# Nanobody variants against Q9YBD5

The nanobody covers a surface of its target, the protein with UniProt accession Q9YBD5, that combines an acidic helix near the C terminus, a short stretch of strand, a proline-containing loop with arginines nearby, and a helix from the N-terminal half.

Target sequence: MEGEGLLVRKIRSGVVIDHIPPGRAFTMLKALGLLPPRGYRWRIAVVINAESSKLGRKDILKIEGYKPRQRDLEVLGIIAPGATFNVIEDYKVVEKVKLKLPEESQGVLRCPNPTCITRKEREKAVSKMVLVSQDPPAYRCVYCGTTVMGDEIHDLISP

Starting nanobody: EVQLVESGGGVVQPGGSLRLSCAASGFYFSHYAMSWVRQAPGKGPEWVSSIYTSNGRTTYADSVKGRFTISRDNSKNTLYLQMNSLRPEDTALYYCAKDLYSWEKHDRSSQGTLVTVSS

Every structure and binding effect described here is computed rather than measured. Numbering runs sequentially along each chain, not by an antibody scheme, and residues belong to the binder unless marked as the target's.

At the start, Y52, T53 and R57 in CDR2 meet target E152 and D155 on the acidic helix. In CDR3, L100 and Y101 reach target R119, while CDR1 rests against target F26, K30, L35 and P36. Each variant is built from and compared with the working design, the best so far, which is initially the starting nanobody.

## 1. N55G

In which direction does affinity for the target move with N55G?

Prediction: Sharply downward. N55, in CDR2, has no steady target contact, yet with glycine the nanobody cannot be placed reliably. Lost contacts do not explain this, though extra loop flexibility might. N55 stays.

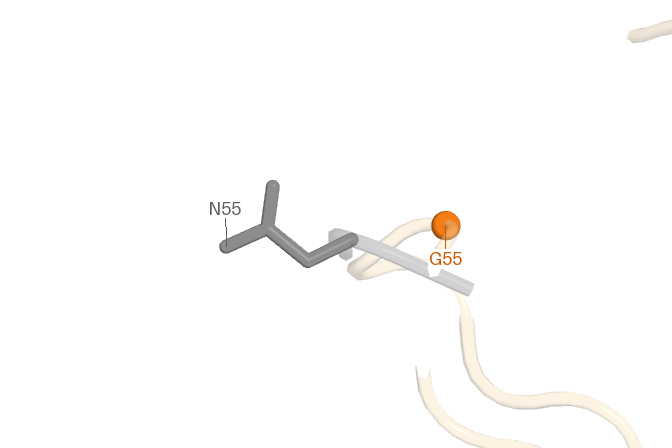
N55G with the old binder overlaid on the new pose, the old side chain gray and the new orange; target residues, blue in close-ups, are too distant to draw here. The close-ups each come from a single predicted structure, whose polar contacts are dashed; the discussion ignores those that don't recur across predictions.

## 2. N55F

With N55F, does the binder become stickier or less sticky toward the target?

Prediction: Far less sticky. Phenylalanine puts a hydrophobic ring where asparagine has no lasting partner, and no dependable binding pose emerges. A wholly nonpolar group may be ill suited beside the acidic helix. The working design is unchanged.

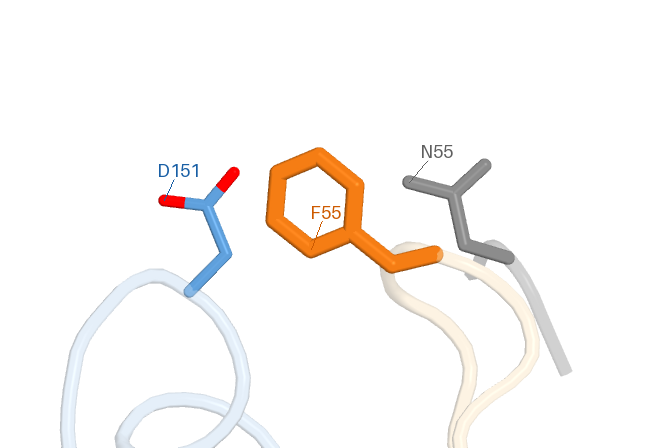
N55F, shown with target D151.

## 3. N55S

After N55S, does the binder hold the target more or less avidly?

Prediction: More avidly, it seems. Unlike asparagine, serine hydrogen-bonds to target E152 and packs against it, which suggests that its short hydroxyl side chain is well placed for this glutamate. Elsewhere, Y101 gains contact with target L156 and E104 forms a salt bridge with target R119, while D99 loses its bridge to target R110. N55S enters the working design.

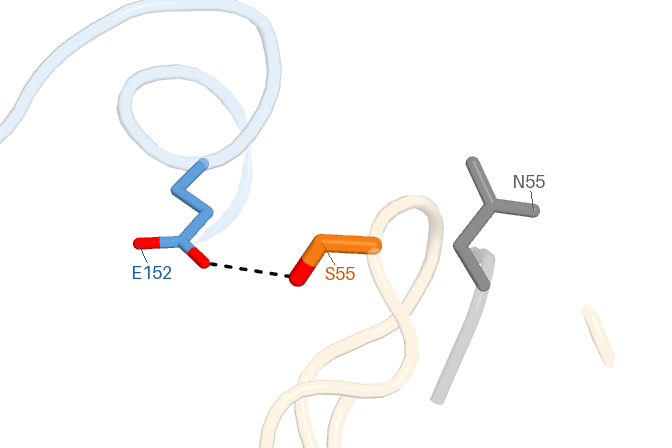
N55S, shown with target E152.

## 4. R57H

Is the R57H version a better or poorer binder than the working design?

Prediction: A much poorer one. R57 lies against target E152 and forms a salt bridge with it, whereas the histidine variant has no convincing placement. Histidine is shorter and mostly uncharged, so it probably cannot replace that pairing. R57 stays.

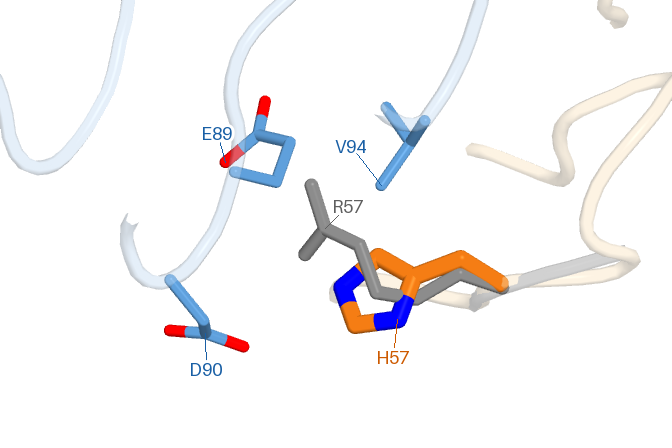
R57H with the old binder overlaid on the new pose, shown with target E89, D90 and V94.

## 5. T53G

For binding to the target, is T53G an upgrade or a downgrade?

Prediction: A downgrade. T53 hydrogen-bonds to target D155 through both backbone and side chain, and glycine keeps only the backbone bond. Y101 also loses contact with target L156. New contacts from S54 to target D151 and from the E1 backbone to target R38 do not make up the difference. The missing hydroxyl is a likely cause, and T53 stays.

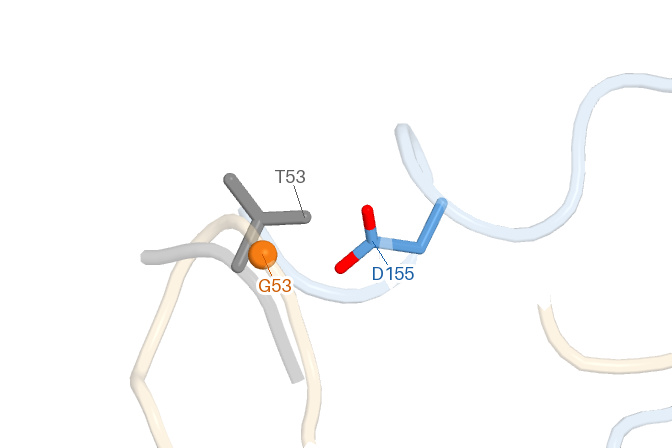
T53G, shown with target D155.

## 6. T53S and T59M

Should we expect T53S and T59M together to leave binding intact, or change it?

Prediction: Change it, for the better. Serine preserves threonine's backbone and side-chain hydrogen bonds to target D155 while shedding a methyl group. At position 59, on the strand following the CDR2 loop, threonine has no steady contact and methionine just grazes target P112. Neither substitution is tested alone, so neither can take the credit. Both are carried forward.

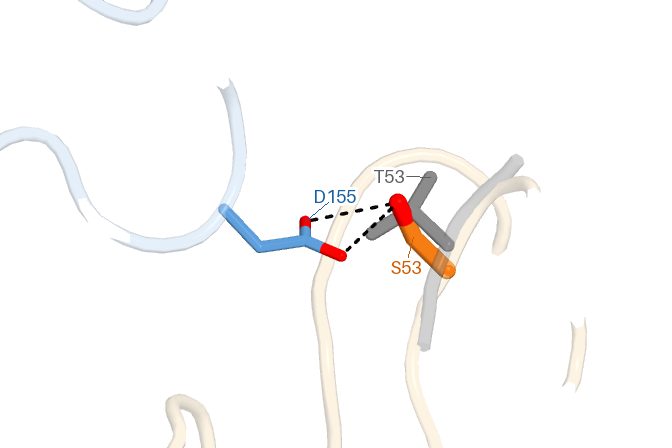
T53S, shown with target D155.

## 7. S53K

Which way does affinity move with S53K?

Prediction: Steeply downward. Serine hydrogen-bonds to target D155, but with lysine no reliable complex forms. Although a positive charge might seem to suit an aspartate, this position appears to need a compact hydroxyl side chain. S53 stays.

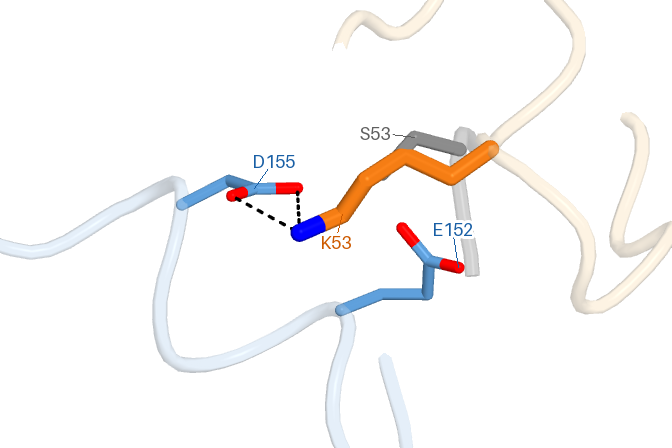
S53K with the old binder overlaid on the new pose, shown with target E152 and D155.

## 8. L100Y

Does L100Y make the binder stickier or less sticky?

Prediction: Less sticky. In the working design, the steady contact of L100 in CDR3 is a backbone hydrogen bond to target R119. Tyrosine keeps it, packs against target P112, R119 and L156, and adds hydrogen bonds to target R119 and the backbone of target C111. W103 also reaches target P114. These gains do not explain the decline, although burying a polar hydroxyl may cost more than its bonds repay. L100 stays.

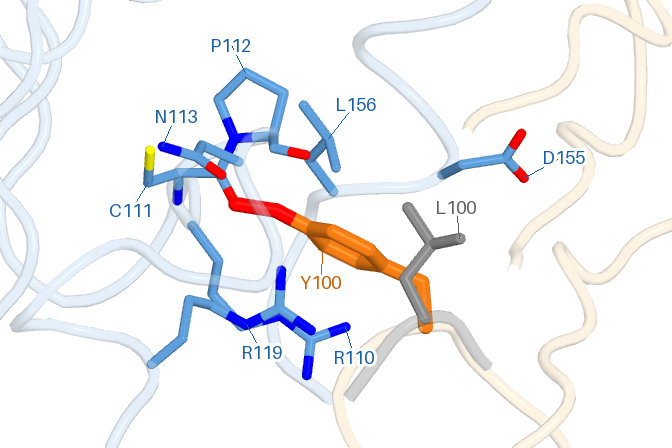
L100Y, shown with target R110, C111, P112, N113, R119, D155 and L156.

## 9. S55R

After S55R, is the target bound more or less avidly?

Prediction: Much less avidly, it seems. The hydroxyl that bonds to target E152 is gone, and the nanobody's placement becomes uncertain. Arginine offers a complementary charge, but its long, flexible side chain may not present it in a useful place. S55 stays.

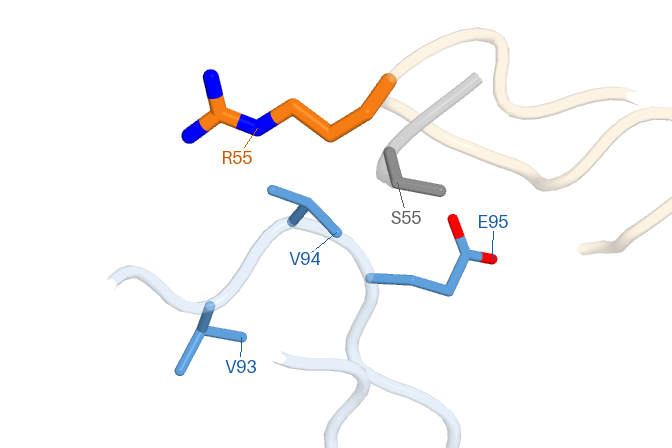
S55R with the old binder overlaid on the new pose, shown with target V93, V94 and E95.

## 10. L100M

Is the L100M version a better or poorer binder than the working design?

Prediction: They are about on par. Methionine retains the backbone bond to target R119 and adds packing against target P112. That gain may be offset by the cost of ordering a more flexible chain. The working design keeps L100.

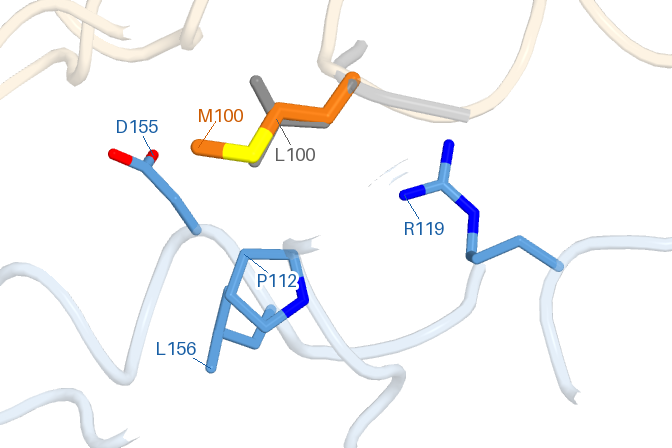
L100M, shown with target P112, R119, D155 and L156.

## 11. S55A

Is S55A an upgrade or a downgrade for binding?

Prediction: A large downgrade. Alanine is serine without the hydroxyl that bonds to target E152, and the variant finds no trustworthy pose. This suggests that polarity matters here and that small size alone is not enough. S55 stays.

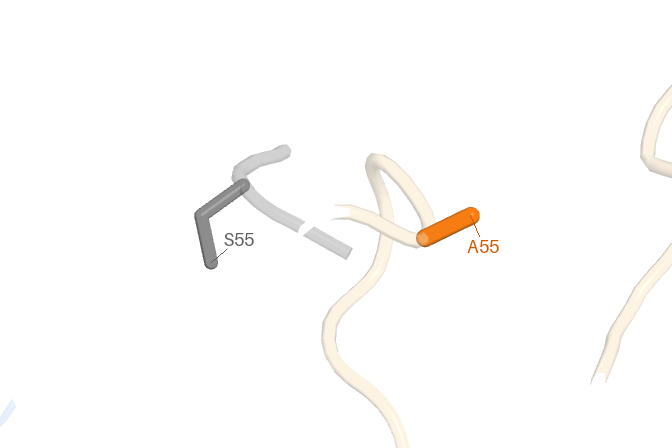
S55A with the old binder overlaid on the new pose and no target residue near enough to draw.

## 12. L100F

Should we expect L100F to leave binding intact, or change it?

Prediction: Change it, for the better. Phenylalanine keeps leucine's backbone bond to target R119 and settles against target P112, D155 and L156. M59 now packs against target P112, and R57 gains a hydrogen bond to the backbone of target T147. The ring plausibly fills this partly hydrophobic site better than leucine or methionine, with no tyrosine hydroxyl to accommodate. L100F joins the working design.

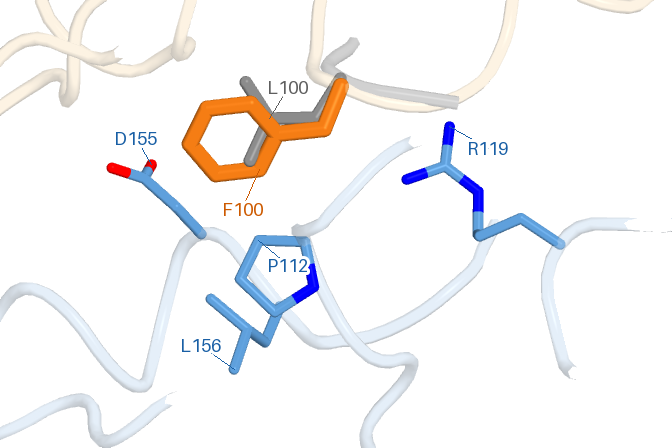
L100F, shown with target P112, R119, D155 and L156.

## 13. Y52I

In which direction does Y52I move affinity?

Prediction: Far downward. Y52, in CDR2, lies against target E152 and D155, and with isoleucine no dependable arrangement is found. A shorter, branched side chain probably cannot reproduce the ring's broad contact with the helix. Y52 stays.

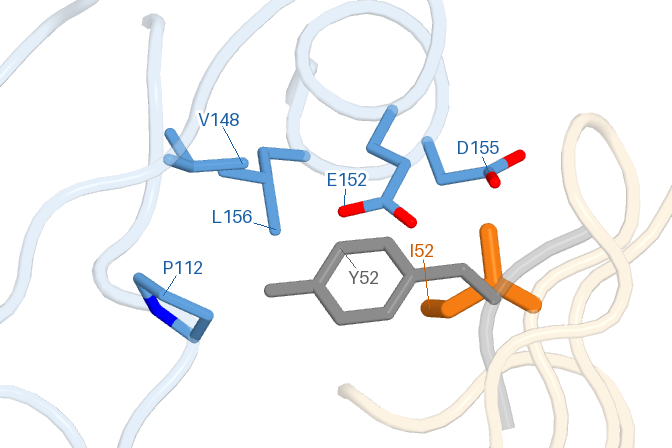
Y52I, shown with target P112, V148, E152, D155 and L156.

## 14. S55Y

With S55Y, does the binder become stickier or less sticky?

Prediction: About equally sticky. Tyrosine gives up serine's hydrogen bond to target E152 but packs against both target D151 and E152. S54 gains contact with the same residues, and R57 adds packing against target E152. The wider contact may compensate for the lost bond. S55 is retained.

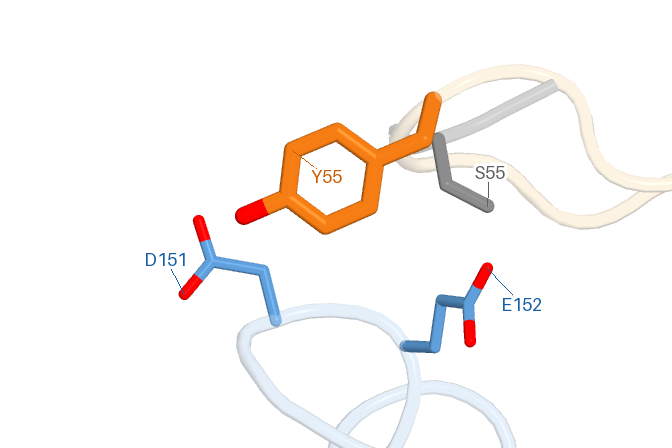
S55Y, shown with target D151 and E152.

## What this target wants from a binder

The best design overall is variant 12, which carries T53S, N55S, T59M and L100F. It is predicted to bind far better than the start, and its interface is modelled with confidence.

Final nanobody: EVQLVESGGGVVQPGGSLRLSCAASGFYFSHYAMSWVRQAPGKGPEWVSSIYSSSGRTMYADSVKGRFTISRDNSKNTLYLQMNSLRPEDTALYYCAKDFYSWEKHDRSSQGTLVTVSS

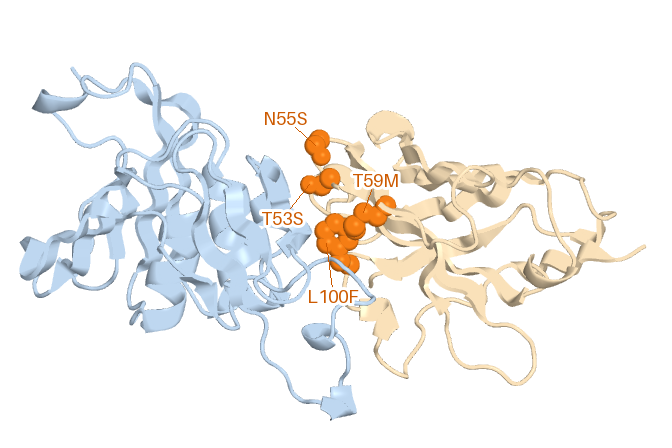
The final complex, with the target pale blue, the binder pale orange and the side chains that differ from the start as orange spheres.

Along the acidic helix, the predictions favor a tyrosine ring at binder position 52, a small hydroxyl side chain at 53 for target D155, and arginine at 57 for target E152. Position 55 appears to prefer an uncharged side chain with a polar group: serine and tyrosine do comparably well, and asparagine trails serine.

Beside target P112 and L156, they favor phenylalanine at 100. Methionine at 59 also meets target P112, though its own contribution is unresolved. Untested positions complete the modelled interface: Y28, H31 and Y32 cover the patch at target F26, K30 and L35, A33 meets target D155, W47 meets target P114, and Y101 and E104 engage target R110 and R119.

The predictions argue against isoleucine at 52, glycine at 53, histidine at 57, and glycine, alanine or phenylalanine at 55. They also disfavor lysine at 53 and arginine at 55 despite the nearby acidic residues, and tyrosine at 100 despite its extra hydrogen bonds.